The binder, a nanobody, covers a mostly helical surface of a family 2 glycosyl transferase from Pelosinus fermentans, where two neighboring phenylalanines lie among polar and charged side chains.

Target: MRISVCMATYNGERYINVQLNSILKQIGIYDEVIILDDCSTDKTIECINFFNDKRIKIIKNEFNFGPIKAIEKALQYATGDIIILSDQDDEWKDNKVNTIVQVFERNNIDVIQHDAMIVDGKGNIIHESWAQIIKFGSGITKNFVKNTYVGCCMAFKKEVLVKVLPIPPGVQMHDQWIGIVAELHGFRVKFIQDNLINYVRHGSNASPMVRRSMSQALYGRIKFIRAVTTHYFCRVF

Starting binder: QVQLVESGGGLVQAEGSLRLSCLVSGDIDRGSIMGWYRQAPGKQREFVARIFDRDSTGYADSVRGRFTISKDNSKKTLYLQMGSLQPEDTAVYYCRLVGGDSYWGQGTQVTVSS

In silico complex, binder last:
Amino acid sequence: MRISVCMATYNGERYINVQLNSILKQIGIYDEVIILDDCSTDKTIECINFFNDKRIKIIKNEFNFGPIKAIEKALQYATGDIIILSDQDDEWKDNKVNTIVQVFERNNIDVIQHDAMIVDGKGNIIHESWAQIIKFGSGITKNFVKNTYVGCCMAFKKEVLVKVLPIPPGVQMHDQWIGIVAELHGFRVKFIQDNLINYVRHGSNASPMVRRSMSQALYGRIKFIRAVTTHYFCRVF
Amino acid sequence: QVQLVESGGGLVQAEGSLRLSCLVSGDIDRGSIMGWYRQAPGKQREFVARIFDRDSTGYADSVRGRFTISKDNSKKTLYLQMGSLQPEDTAVYYCRLVGGDSYWGQGTQVTVSS
Repeated sequence: MRISVCMATYNGERYINVQLNSILKQIGIYDEVIILDDCSTDKTIECINFFNDKRIKIIKNEFNFGPIKAIEKALQYATGDIIILSDQDDEWKDNKVNTIVQVFERNNIDVIQHDAMIVDGKGNIIHESWAQIIKFGSGITKNFVKNTYVGCCMAFKKEVLVKVLPIPPGVQMHDQWIGIVAELHGFRVKFIQDNLINYVRHGSNASPMVRRSMSQALYGRIKFIRAVTTHYFCRVF
Repeated sequence: QVQLVESGGGLVQAEGSLRLSCLVSGDIDRGSIMGWYRQAPGKQREFVARIFDRDSTGYADSVRGRFTISKDNSKKTLYLQMGSLQPEDTAVYYCRLVGGDSYWGQGTQVTVSS
């Protein structure tokens, strides 16, 4: 099975080398890393180019459109049988690709989510299992109420892409959208306990720790319901 | 701050060998990638080789199989072993380090005579 790794980048010069190295050492000569650079202004592109690896395909946005549109565009270029989502600022454990491929080969599974270790920028362990913090698990209602799909821990078969793209406006989390829409289409999802990445917490992460107001949380859910409803009508009709 | 100092350049006959060294002064961040570029007279600077760790190296097609990049972390030194040298390998060779910031060495001249 051929692999496409899809990554969005933005001002990731401090992190991209470790992440790319951890990916490139695990994928084969016919696999690809599709990087959508969302208009970086630092040395991110320079870092990526220094690898001089023919498996890397860089697409550059002329403007910063944000992480959801960037990853969606990266996904549109994917040609592999297995799609692996990646952030620019983590580190894959050496067994990640092999574990994912074995699960897809040995099981009738269409979507995998694995566990992660949360570390700080110096490599100190903050939490040994992300899955235990947010109670990873499939379920449309579960993940609508409190999402546990995590993009940097997701892999899926290319058939899932056909059903989840395009990602509608108003969707705030691409991983939630992909996971829930895959379940709605009857794709088989498996959360595995394997801890396959170091998720690096640093001050430059894209996910803010600021609590949302009740009105912002409700509005986000209304937009998500509208996106799912519209998708369902397009699928039926 | 990081400084890069190249050495080992010189004049060599075609089919000969040279070993370039790049001494790194300062602390090297874990995520640093190092390598070599070269610039022949009247040409643009071009990629030669890079290394992240001993299992993660890359080469320009023009030098693949002839050049070997390596590093010794205890000596803070990057190496380029150049074999089967040809006159077209004549250039100033620059050490480079990228890892949060970008550094260049001063360059060392390699001249390959026919």

Residues are numbered sequentially along each chain, not by an antibody scheme. All structures and binding effects are computed rather than measured, and may be mistaken. Each mutant is built on the best design so far, called the parent sequence.

F52V/S56E changes CDR2, where F52 rests against target N17, V18 and N21, and S56 hydrogen-bonds to N21. Basically, the pair pushes predicted binding sharply downward. No reliable pose emerges, perhaps because valine cannot cover what the ring does.

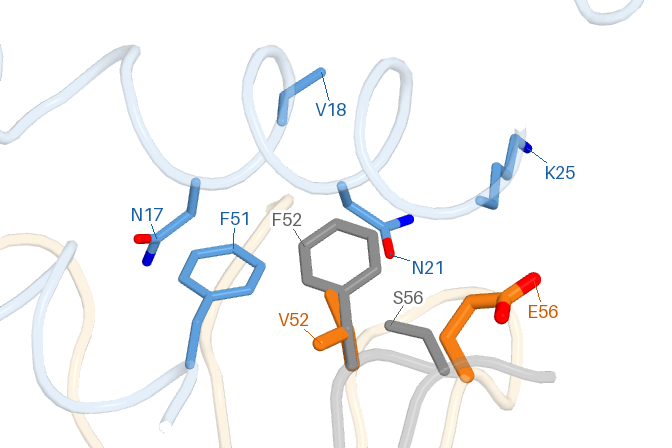
F52V/S56E near target N17, V18 and N21, with old side chains gray, new ones orange and target residues blue. These views use one predicted model apiece and draw its polar contacts as dashes; a bond that most other predictions lack is treated as absent in the text.

I33H/G100E replaces a CDR1 isoleucine touching target N17, F50 and F51, and a CDR3 glycine grazing target E13. It seems to diminish predicted affinity greatly. E100 forms a salt bridge with target R14, but the pose shifts, H33 loses N17, and binder R96 stops packing against target E46. Histidine may be too polar here.

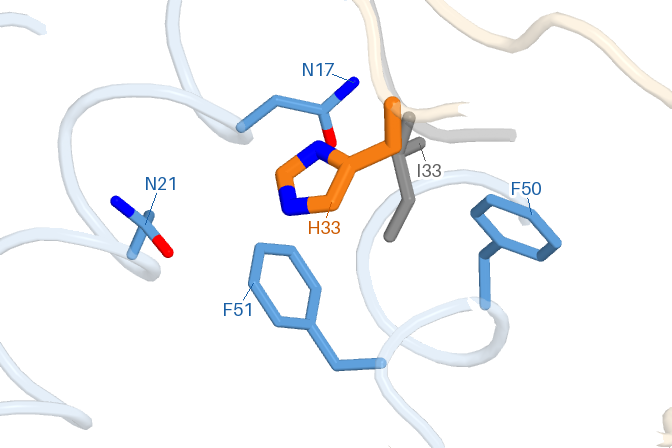
I33H beside target N17, F50 and F51.

In G31K/F52S, CDR1 loses a glycine whose backbone hydrogen-bonds to target N17, and CDR2 loses the ring covering that same residue. Binding drops steeply, per model. The binder cannot be placed with confidence, and either change could be responsible.

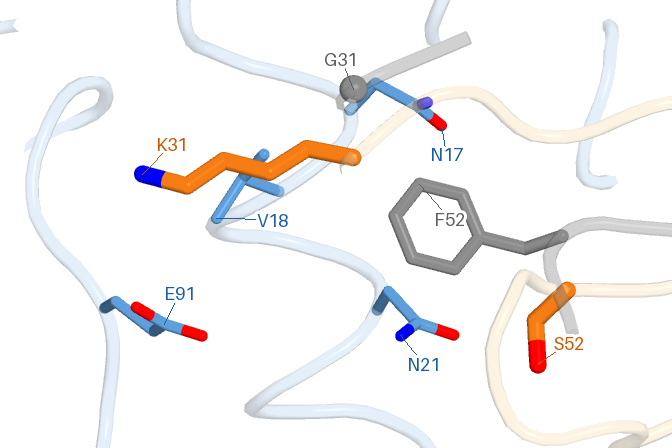
G31K/F52S near target N17, V18, N21 and E91.

F52N/D53Y alters that ring and its neighbor, binder D53, which only brushes target N21. The mutant's affinity is estimated to be far below that of the parent sequence. Its pose is uncertain; an aromatic one position along apparently cannot stand in for F52.

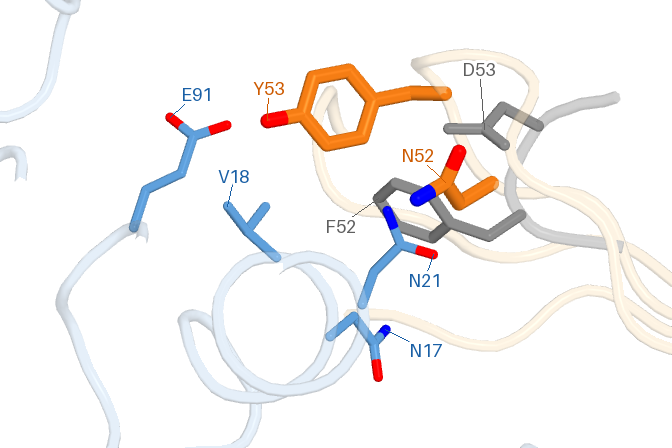
F52N/D53Y near target N17, V18, N21 and E91.

R50L/G99L replaces a CDR2 arginine that lies against target F50 and F51 and hydrogen-bonds to the F51 backbone, plus a CDR3 glycine skimming target N17. Basically, this pushes modelled binding far downward. No dependable pose results. Leucine cannot supply arginine's hydrogen bond, and bulk at 99 may also be costly.

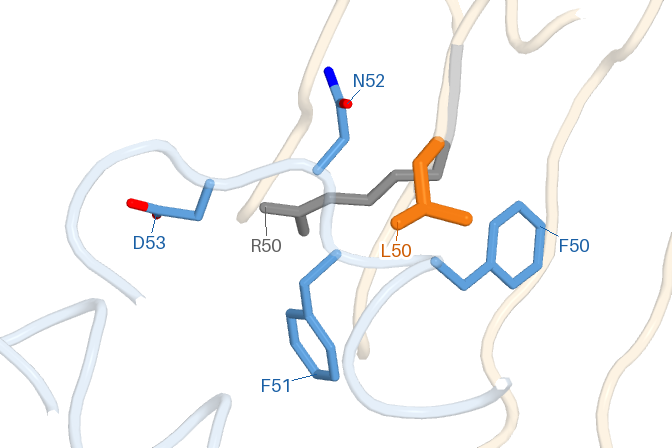
R50L laid onto the parent sequence's pose, by target F50, F51 and N52.

G99S/D101G changes the same CDR3 glycine and an aspartate with no steady target contact. It seems to enhance predicted affinity, and both changes enter the parent sequence. S99 only grazes target E13, N17 and C47, and G101 has no steady partner, so contacts do not explain the gain.

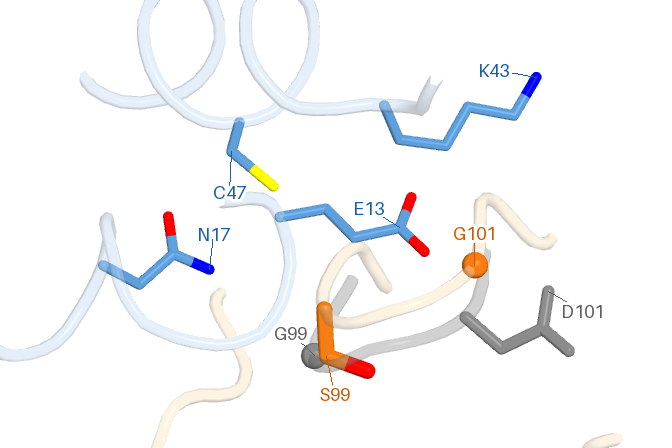
G99S/D101G near target E13, N17, K43 and C47.

F52Y/V98I adds a hydroxyl to the ring over target V18 and enlarges a CDR3 valine that touches target C47 and F50 and makes a backbone hydrogen bond to N17. Binding drops, per model. Y52 keeps N17 and N21 but loses V18, while I98 reaches target E46 but loses the hydrogen bond. Both sites may have little spare room.

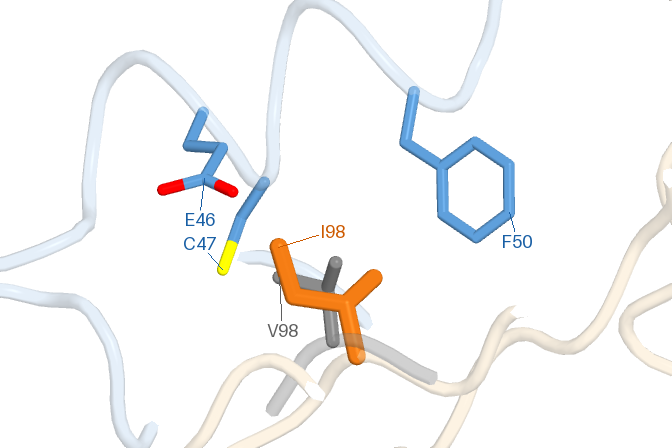
V98I beside target E46, C47 and F50.

R50M/F52W replaces the arginine on target F50 and F51 and the ring on target N17, V18 and N21. Affinity is estimated to be much lower than that of the parent sequence. There is no trustworthy pose to inspect, but methionine lacks arginine's hydrogen-bond donors and tryptophan may be too large.

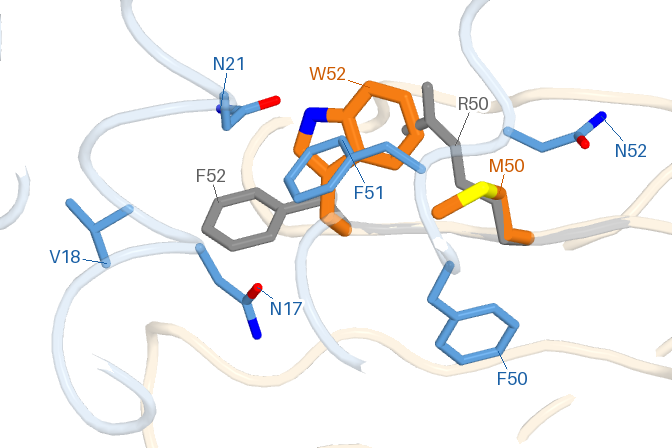
R50M/F52W laid onto the parent sequence's pose, by target N17, V18, N21, F50 and F51.

I33L/V98A changes two residues flanking target F50: I33 also touches target F51, and V98 touches target C47 and N17. Basically, the pair pushes predicted binding upward, and it is carried forward. L33 keeps both phenylalanines, and A98 keeps F50 and the backbone bond to N17 while releasing C47. Binder R96 and S102 lose their polar links to target E46. A better fit around F50 may outweigh these losses, though neither change can be credited alone.

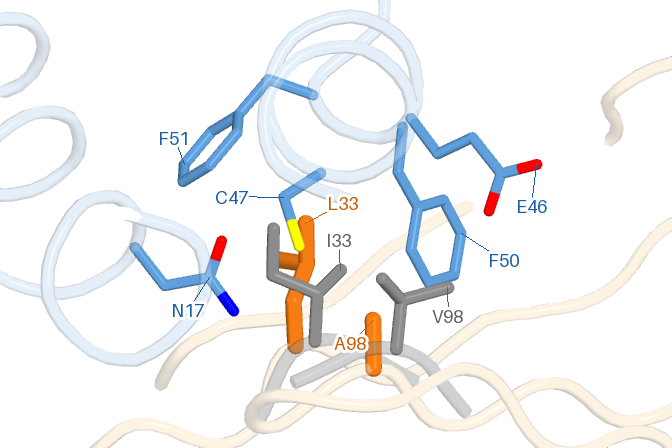
I33L/V98A among target N17, E46, C47, F50 and F51.

F52W/R96Q enlarges the ring on target N17, V18 and N21 and shortens a CDR3 arginine resting on target F50. It seems to diminish computed affinity severely. The binder finds no convincing placement, consistent with tryptophan fitting poorly, although R96Q may contribute.

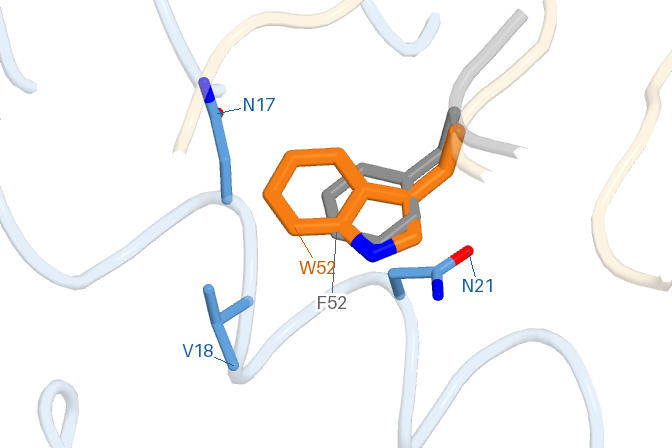
F52W beside target N17, V18 and N21.

D53Y/G100P alters two peripheral binder residues: D53 brushes target N21 and K25, and G100 brushes target E13 and R14. Binding falls a long way, per model. Y53 has no steady contact, and P100 touches the same pair as lightly as glycine does. These small differences leave the size of the loss unexplained.

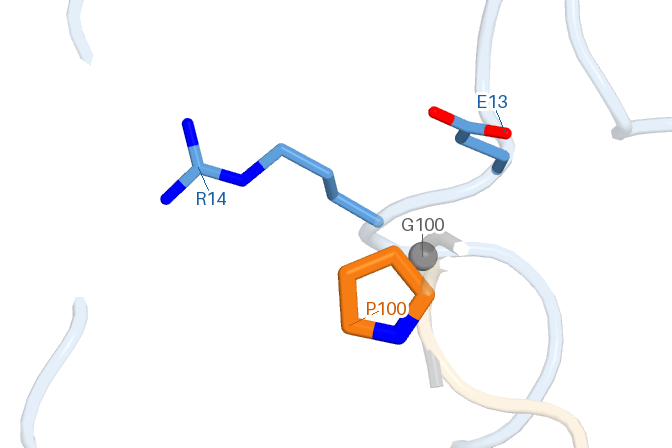
G100P beside target E13 and R14.

L33I/F52I puts isoleucine in place of the leucine on target F50 and F51 and the ring on target N17, V18 and N21. Estimated affinity is far lower than that of the parent sequence. I33 adds N17 and binder R96 regains its salt bridge to target E46, but I52 touches only N21 and F51. Hydrophobicity alone appears insufficient at 52.

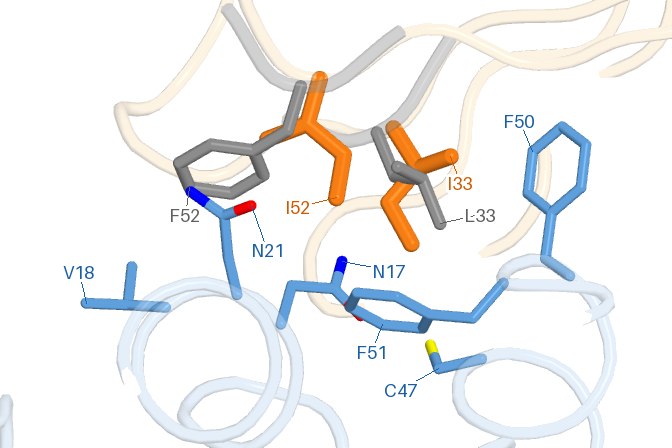
L33I/F52I among target N17, V18, N21, F50 and F51.

M34T/D53F replaces a CDR1 methionine that just reaches target F50 and the aspartate near target N21 and K25. Basically, it pushes computed binding steeply downward. T34 still grazes F50, F53 has no steady partner, and binder R96 again pairs with target E46. The cause may be an exposed aromatic or disturbed packing within the nanobody; the contacts do not say.

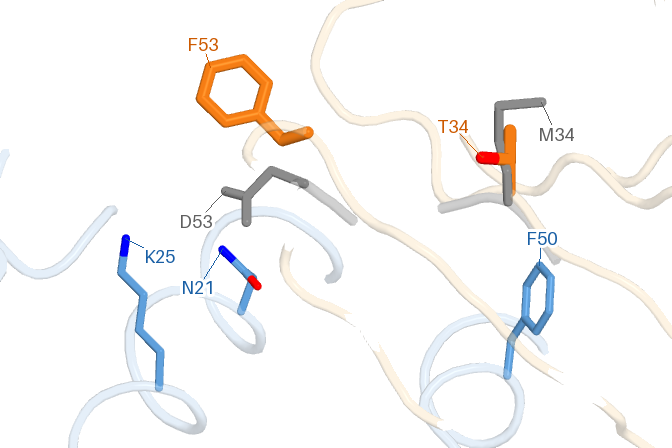
M34T/D53F near target N21, K25 and F50.

S99G/G100P changes adjacent CDR3 residues in light contact with the target, S99 with N17 and G100 with E13 and R14. It seems to enhance modelled affinity, and this mutant becomes the parent sequence. P100 now packs against E13 and R14, G99 skims the surface, and binder S102 settles on target K43. Flexible glycine may let the rigid proline seat, or proline's earlier poor showing may reflect the accompanying D53Y.

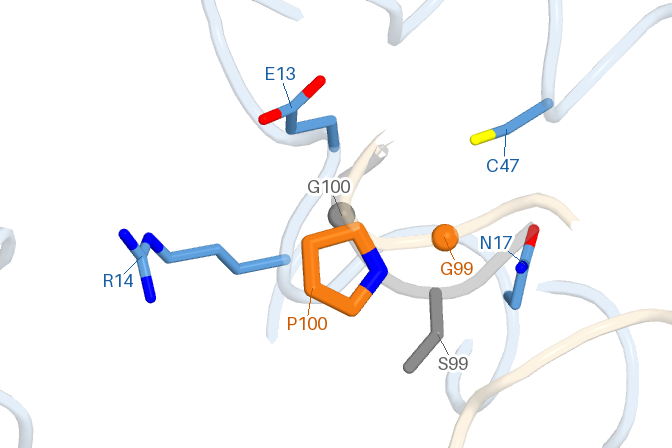
S99G/G100P near target E13, R14, N17 and C47.

R30S/G99I removes a CDR1 arginine that touches target V18 and forms a salt bridge with target E91, and enlarges the glycine skimming target E13, N17 and C47. Binding drops heavily, per model. Neither new residue holds a contact, binder P100 loses E13, and S102 leaves target K43. The lost charge pair and a distorted CDR3 could both contribute.

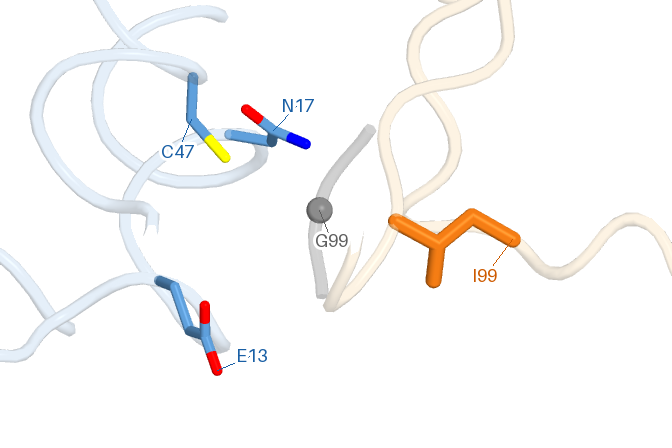
G99I near target E13, N17 and C47.

R30Y/G101Q replaces the same arginine and a glycine lightly touching target E13, K43 and C47. Affinity is estimated to be lower than that of the parent sequence. Y30 keeps target V18 but trades the E91 salt bridge for a hydrogen bond, and Q101 has no steady contact. Binder Y59 gains a backbone hydrogen bond to target N52, but P100 loses E13 and R96 approaches the like-charged K43. Poorer electrostatics is a plausible cause.

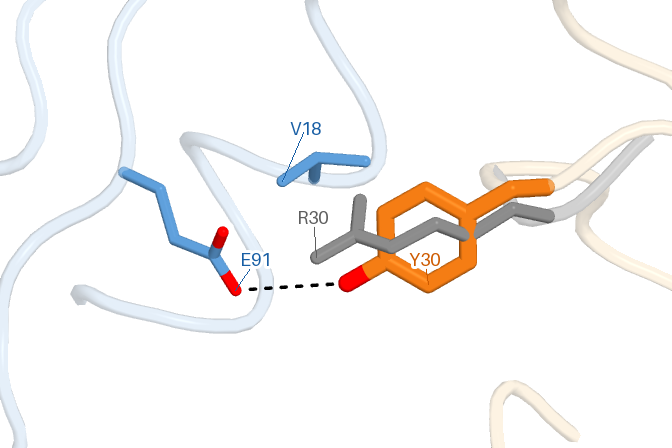
R30Y beside target V18 and E91.

The best design overall is I33L/V98A/G100P/D101G, with position 99 back at glycine. It has a confidently modelled interface and is predicted to bind far better than the start.

Final binder: QVQLVESGGGLVQAEGSLRLSCLVSGDIDRGSLMGWYRQAPGKQREFVARIFDRDSTGYADSVRGRFTISKDNSKKTLYLQMGSLQPEDTAVYYCRLAGPGSYWGQGTQVTVSS

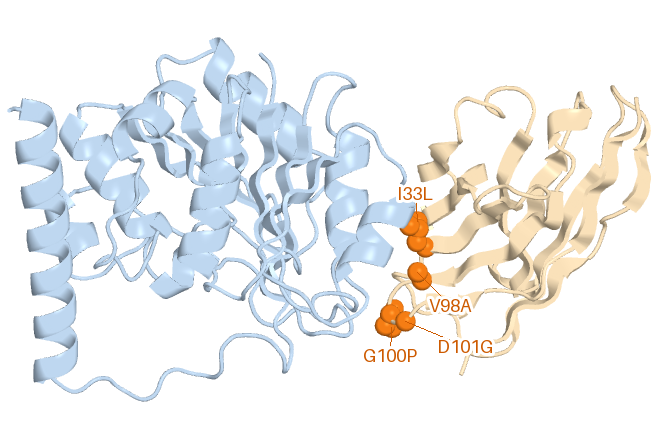
The final complex, with the target pale blue, the binder pale orange and side chains that differ from the start as orange spheres.

The predictions favor a binder that surrounds target F50, here with L33, Y37, F47, R50, R96 and A98. They prefer leucine at 33 together with a small residue at 98, and arginine at 50 bonding to the target F51 backbone. Over target N17, V18 and N21 they favor phenylalanine at 52: every mutant replacing it fares worse, though each carries a second change. Binder G31 and A98 supply backbone hydrogen bonds to N17, S56 bonds to N21, and R30 and D61 pair with target E91 and K54. In CDR3, proline at 100 between two glycines suits target E13 and R14.

The predictions argue against bulk at binder position 99, aromatics at 53, and giving up arginine at 30 or 50, again on the evidence of paired changes. A salt bridge to target E46 appears dispensable.